# Nanobody substitutions against the Morella rubra histidine-containing phosphotransfer protein

Target, histidine-containing phosphotransfer protein from Morella rubra: MDIDALRQQIATMRQSLIDEEILDCQFIQLEQLQDSESPNFVEETITVYLNDSPRLIAAIEHGLEAPVLDYPKLDTSLHRFKSSSSSIGANKVKIEINKALQCCWDHDKEGCRAAVHRIKEEHSNLRSRVEAYFEVIQQARLAETSNPPK

Starting nanobody, numbered sequentially rather than by an antibody scheme: QVQLVESGGGLVQAGDSLRLSCAASGRTLSKYNVGWFRQALGKEREFVAVILRIGGSTYYTDSVKGRFTISRDNAKNTVYLQMNSLKPEDTAVYYCARGFYSDPDFWKDPDMTLYWGQGTQVTVSS

Predicted structure:
């Protein structure tokens, strides 16, 4: 167990999330709220988003199953998911939500379906990347607790 | 972990006022949107009020509008619920909750994730 290697891996993973524009400046603002009194703030906030987002996505998918789309209802569901995604800096998810909103405004049923598929892909990638990131952070915390610096 | 502790509950008569307090560990409460919920015996927990961290906007359930006021004092790391003109139907355990979502409709959705305190009992006798 090499705590320096874990810390470097954390820094590398964080930078790649930002450089790939998976996370944007709102994520950096979340990090600025984290301190010694709330040391898990970022993880807690993003975990809430990841726990809640499947239901929001399911509501969007359910709206697409109707034989005639209710575009105002779909628009409302997409804006709700955009609001939560923006709050944590989920940039690529937000971009695909905006494309879905455009298709919704154009009453383009097949465009809506394609865009929602891309939303799900970007959300799945975000989940995978941040869960791996938080796992390495947790490993580093356990290593530090077992071998505290003097 | 940030823990929430409610206080100020008690037994009062209809028409009385009561102020509930919600405090957090450390100086952390300003980082969150903070709301109040209540649960009457045999009923589901229901939204009462929320105050947002940015801008200080407040939202209330219809049955308490004009009677209850939510407020925040960041210097004291505390959120308050001032309850005026109390009615027997206001009898419930009152819970403080914290979250990050700003859309008030998320706070009215019982399936959205929030972090809760232990609750404080308010009893309003007729």

All structures here were modeled, and every ranking was a prediction drawn from those models, not a measurement.

## F106->G

In the nanobody's CDR3, F106 lay against the target's L56, R80 and S84. Replacing it with glycine gave a variant that ranked worse than the starting design, which remained the incumbent. G106 only grazed R80, suggesting that this patch needed a side chain to cover it.

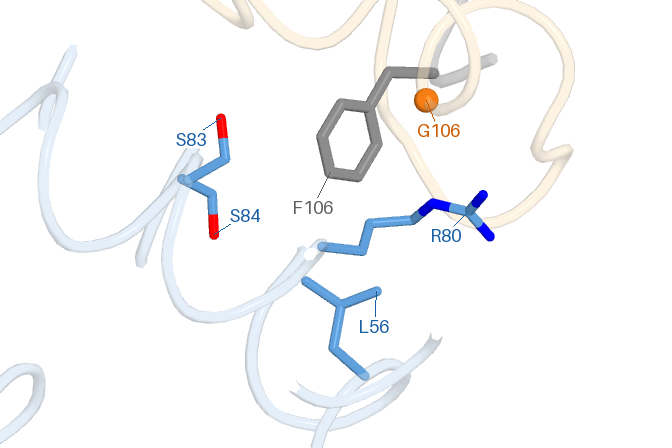
F106->G beside target L56, R80, S83 and S84, with the old side chain in gray, the new in orange and the target in blue. Dashes in these pictures mark polar contacts in a single prediction; the text goes by what most predictions agree on, which may be fewer bonds.

## F106->I and D111->L

This variant put isoleucine in place of the same ring, and leucine in place of CDR3's D111, which rested against target R55. It ranked better and became the incumbent.

I106 contacted target R80, S83 and S84, while L111 kept touching R55 and hydrogen-bonded to it through the backbone. The nanobody's D109 lost its salt bridge to R55. Nonpolar side chains may have suited the long carbon stems of the arginines, but neither substitution was tested alone.

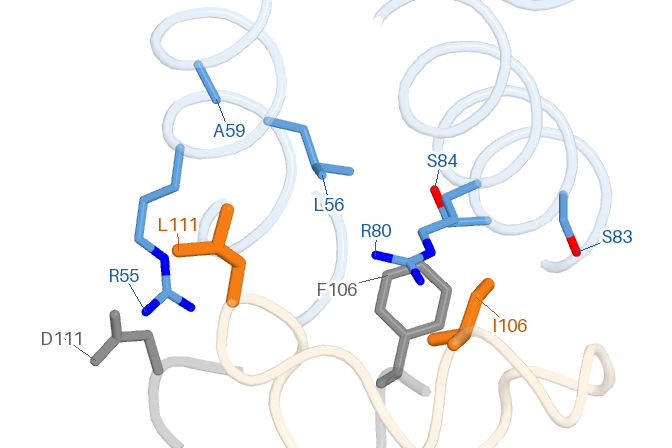
F106->I and D111->L near target R55, L56, R80, S83 and S84.

## Y32->I and Y101->F

Y32 in CDR1 touched target F41. Y101 in CDR3 contacted target V48 and S84 and hydrogen-bonded to D52. With both replaced, the variant ranked far worse, and no reliable binding arrangement emerged. Phenylalanine lacks the hydroxyl that can bond to D52, though losing the ring at 32 could also have mattered.

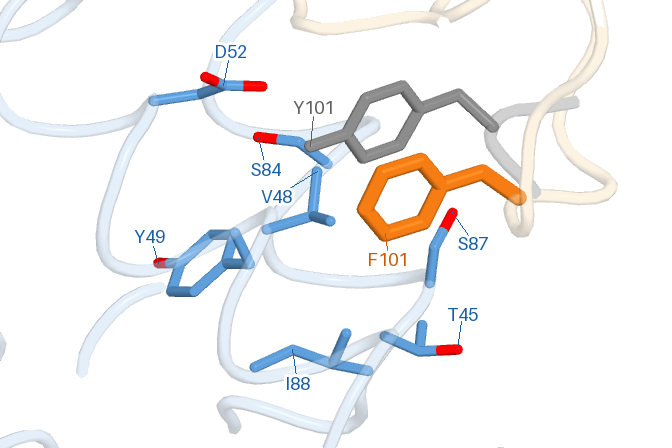
Y101->F amid target V48, Y49, D52 and S84.

## R98->F and L111->V

CDR3's R98 formed a salt bridge with target E44, and L111 met target R55. Their joint replacement ranked far worse, with the nanobody's placement uncertain. Removing a charge partner for E44 or shortening the side chain at 111 might each have been responsible.

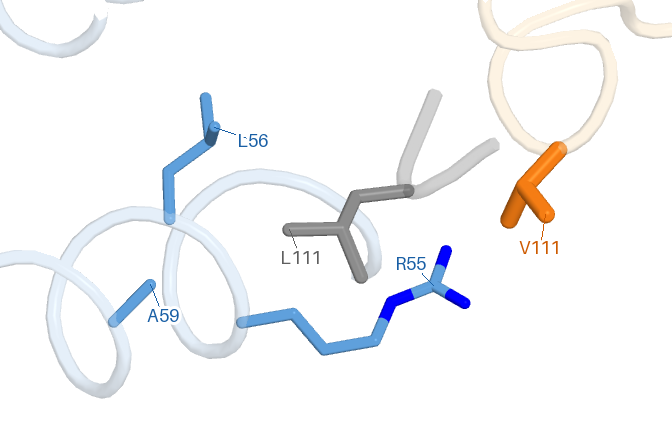
L111->V, laid onto the earlier design's pose, near target R55, L56 and A59.

## T113->G

T113 in CDR3 touched target V48 and hydrogen-bonded to D52 and R55. The glycine variant ranked about level with the incumbent and was not kept.

The backbone bond to D52 survived. Elsewhere, the nanobody's Y101 gained a bond to the backbone of target Y49, and D109 regained its bridge to R55, perhaps offsetting the lost contacts.

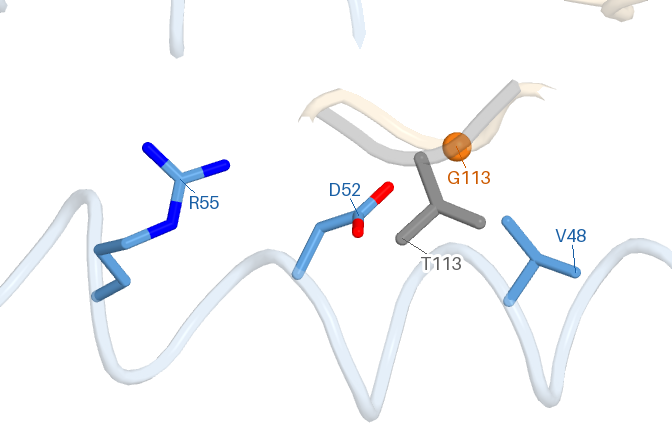
T113->G beside target V48, D52 and R55.

## G26->E and Y115->R

G26 in CDR1 brushed target E37, while Y115 in CDR3 leaned on target V48. This pair of substitutions ranked far worse.

R115 left V48 and hardly reached target E44, and E26 stayed at the fringe of E37. Uncovering a hydrophobic residue and bringing like charges together were both plausible costs.

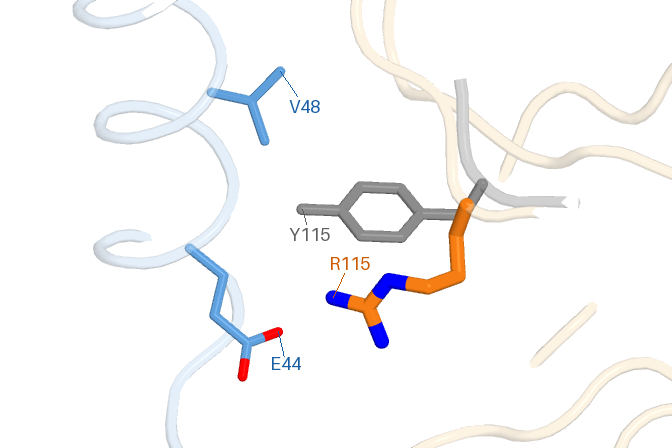
Y115->R near target E44 and V48.

## K31->I

CDR1's K31 made a salt bridge with target D35, hydrogen-bonded to S38 and the backbone of L33, and touched F41. Isoleucine here ranked worse.

I31 contacted L33 and F41 but could make none of those polar bonds, and the nanobody's F100 lost touch with target L30, L33 and F41. Lysine probably fitted because it offered both a carbon chain for the hydrophobic patch and a charged tip for the acidic loop.

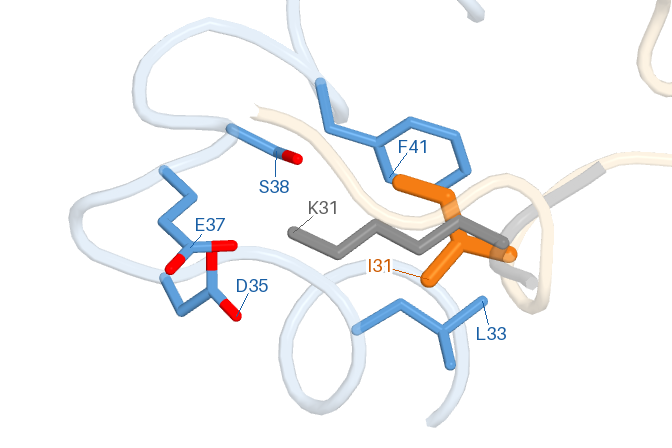
K31->I among target L33, D35, S38 and F41.

## Y101->M

Here Y101, with its contacts to target V48, S84 and D52, was changed alone. Methionine ranked far worse and left the model without a dependable pose. A flexible, nonpolar chain apparently could not stand in for a rigid ring carrying a hydrogen-bond donor.

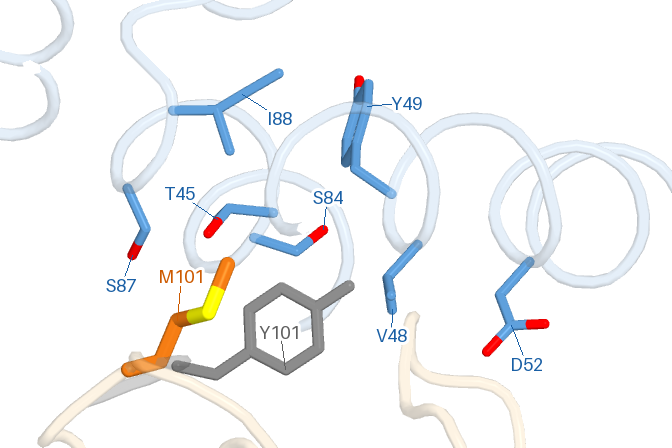
Y101->M amid target V48, Y49, D52 and S84.

## R53->Y and Y101->L

R53 in CDR2 only skimmed target L33; Y101 still bonded to target D52. The variant replacing both ranked far worse and could not be placed with confidence. The effect of R53->Y was not separable, but every replacement tried at 101 had removed the hydroxyl, pointing to the D52 bond as a likely anchor.

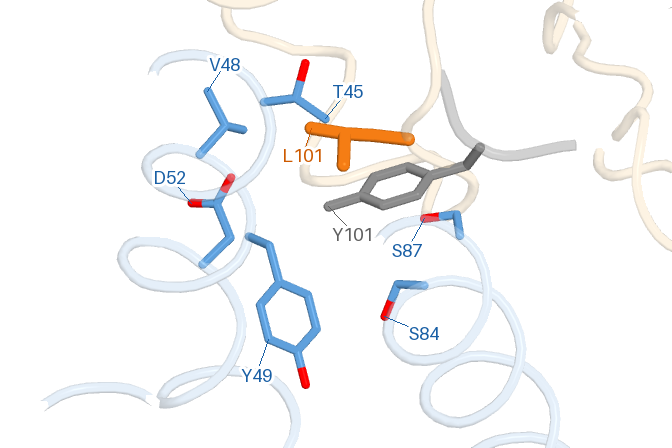
Y101->L near target V48, Y49, D52 and S84.

## Y32->R

The ring of Y32 sat against target F41. With arginine in its place, the design ranked far worse.

R32 still touched F41 and hydrogen-bonded to target S38, but the nanobody's K31 lost its contacts with both. The new bond seemingly came at a neighbor's expense, and an aromatic ring may have been the better partner for F41.

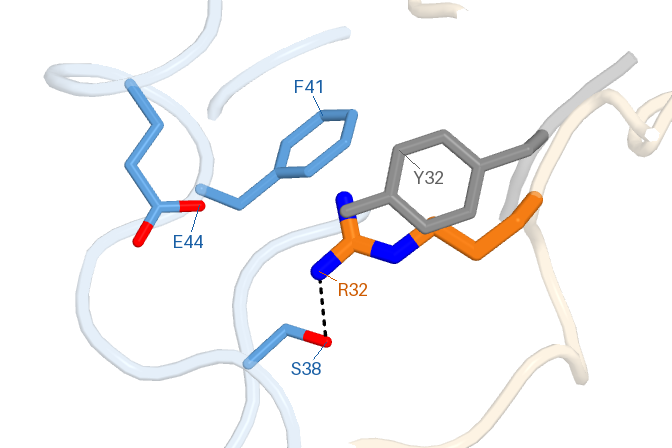
Y32->R beside target S38, F41 and E44.

## M112->F

CDR3's M112 lay against target D52 and L56. Phenylalanine ranked better, and this variant took over as the incumbent.

F112 contacted target L56, R80 and S84, the same residues that F106 had covered in the starting design. The nanobody's D105 also gained a salt bridge with R80, and L111 shifted its side-chain contact from R55 to L56. A broad, rigid ring probably filled this patch more fully than methionine.

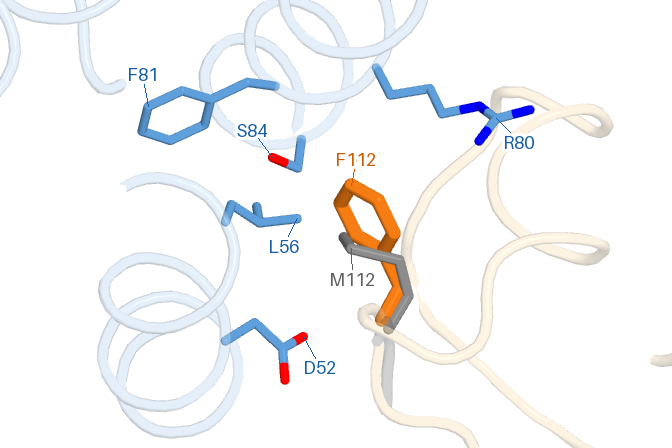
M112->F among target D52, L56, R80, F81 and S84.

## R27->T and I106->L

R27 in CDR1 made marginal contact with target E37, and I106 touched target R80 and S84. Together, these substitutions ranked far worse.

T27 had no lasting contact. L106 still reached R80, S83 and S84, but the nanobody's D105 lost its bridge to R80, and D109 its packing there. Disturbed contacts around R80 or the loss of a positive charge near E37 could have contributed.

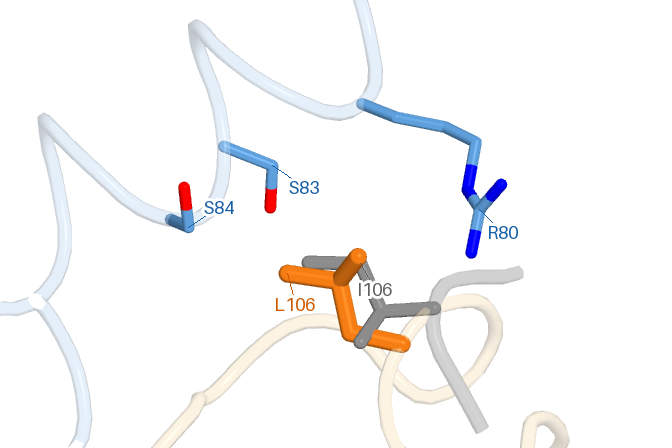
I106->L beside target R80, S83 and S84.

## L111->D and T113->G

L111 rested on target L56 and bonded to R55 through its backbone, while T113 engaged target V48, D52 and R55. Restoring aspartate at 111 alongside glycine at 113 ranked far worse.

Both backbone bonds persisted, but D111 lay against R55 instead of L56. The nanobody's D105 lost target R80, F112 lost S84, and Y115 lost V48. Because T113->G had been neutral in an earlier incumbent, the loss of leucine was the likelier cause, although the two could have compounded.

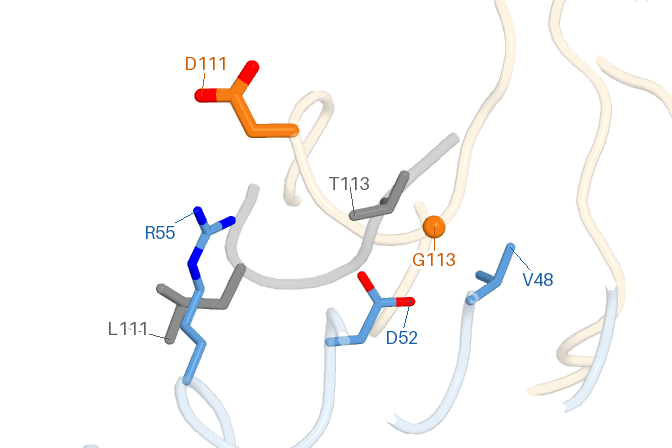
L111->D and T113->G near target V48, D52 and R55, with the old binder laid onto the new pose.

## D103->S and T113->F

CDR3's D103 touched target S83, and T113 sat by target V48, D52 and R55. This variant ranked far worse, yielding no trustworthy pose. A bulky ring at 113 may have crowded the backbone bond to D52, but D103->S could not be ruled out.

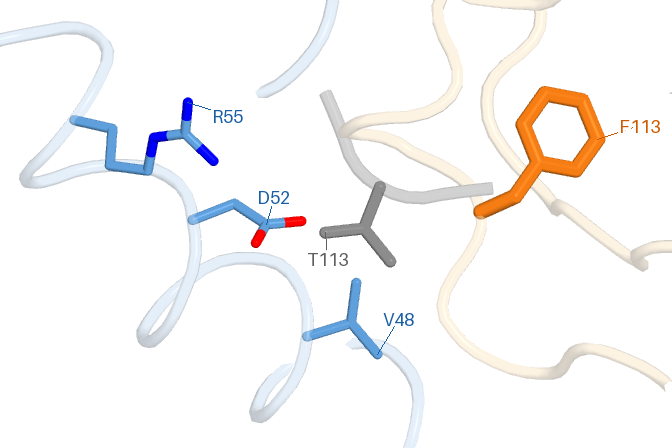
T113->F beside target V48, D52 and R55.

## T113->S

Serine removed just a methyl group from T113, the residue touching target V48 and bonding to D52 and R55. The ranking was essentially unchanged, and the incumbent stayed. S113 kept the hydrogen bonds and lost the V48 contact, which therefore seemed dispensable at this position.

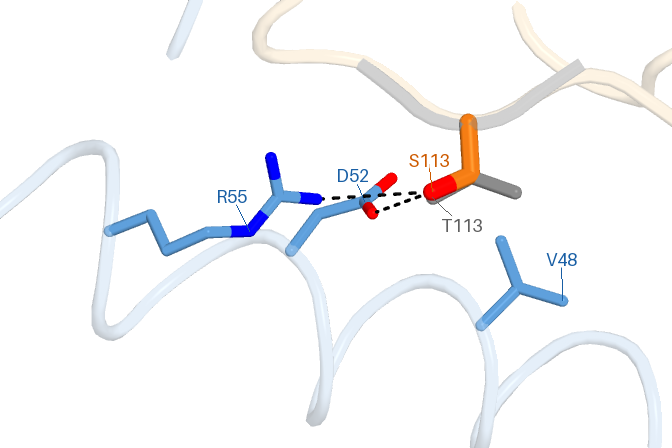
T113->S beside target V48, D52 and R55.

## D103->E and D109->E

In CDR3, D103 contacted target S83 and D109 formed a salt bridge with target R80. Lengthening both produced a variant that ranked far worse, with no well-defined placement. Since charge was preserved, side-chain length presumably mattered at one or both sites.

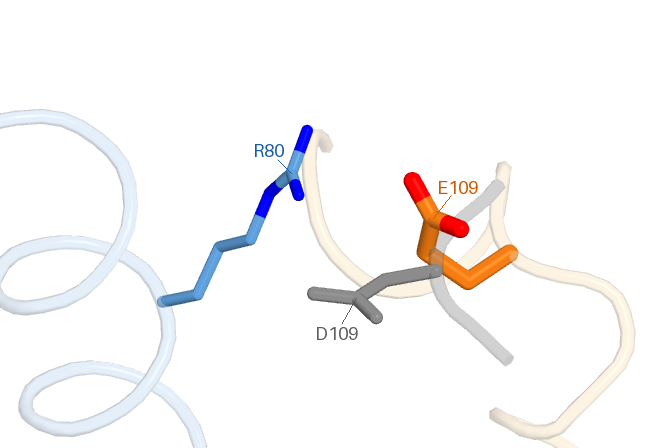
D109->E, laid onto the earlier design's pose, near target R80.

## F100->E and D103->L

CDR3's F100 nestled among target L30, L33, F41, T45 and S87, while D103 touched target S83. The double substitution ranked far worse.

The pose shifted, with E100 retaining only T45 and L103 still touching S83. Putting a charge into a largely hydrophobic pocket was the more obvious suspect, though it was not isolated.

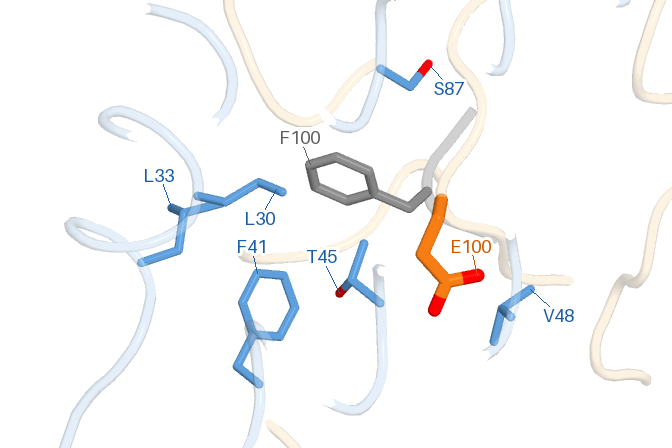
F100->E among target L30, L33, F41, T45 and S87.

## L52->M and G99->N

Neither the nanobody's L52, in CDR2, nor its G99, in CDR3, touched the target consistently. The variant ranked better and became the incumbent.

The new residues also stayed clear of the target. However, the nanobody's Y101 gained packing and a hydrogen bond with target Y49 and its backbone, and S102 bonded to target S83, while I106 lost S84. A subtle reshaping of CDR3 was possible, but the contacts did not reveal which substitution helped or how.

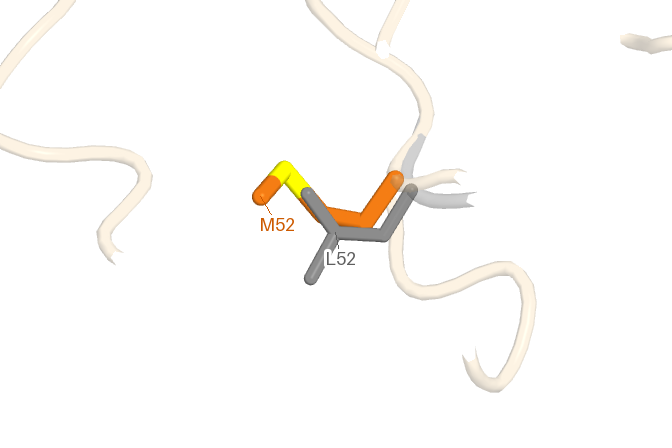
L52->M, with no target residue close enough to be drawn.

## The resulting design

The best design overall carried L52->M, G99->N, F106->I, D111->L and M112->F. It ranked far better than the start, with a confidently predicted interface.

Final sequence: QVQLVESGGGLVQAGDSLRLSCAASGRTLSKYNVGWFRQALGKEREFVAVIMRIGGSTYYTDSVKGRFTISRDNAKNTVYLQMNSLKPEDTAVYYCARNFYSDPDIWKDPLFTLYWGQGTQVTVSS

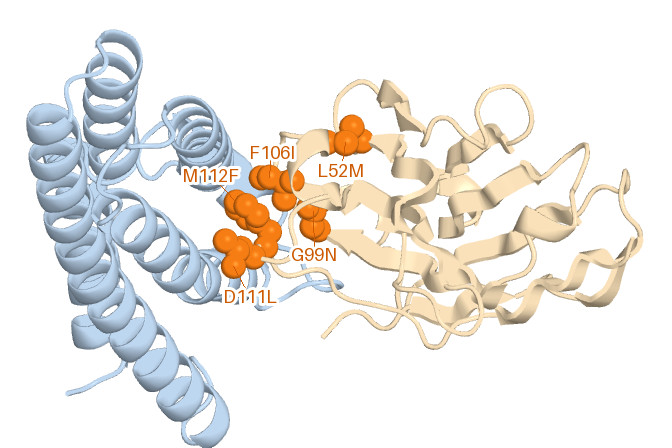
The final complex, with the target in pale blue, the nanobody in pale orange and side chains differing from the start as orange spheres.

## What the predictions favored for this target

The modeled interface rested mainly on CDR3. The predictions favored tyrosine at 101, bonded to target D52, and phenylalanine at 112, covering target L56 and R80. Less directly, from paired substitutions, they favored F100 in the target's L30, L33 and F41 pocket, nonpolar I106 and L111, and Y115 against target V48. Nanobody D105 and D109 supplied charge partners for target R80.

In CDR1, the predictions favored lysine at 31 for target D35 and S38, and tyrosine at 32 beside F41. Position 113 tolerated small side chains that preserved its backbone bond to target D52.

The clearest changes to avoid were replacing Y101, removing the charge at 31, putting arginine at 32 and stripping the side chain from 106. Charge at 100 or 111, bulk at 113 and longer acids at 103 and 109 also looked unfavorable, though each appeared only alongside another substitution.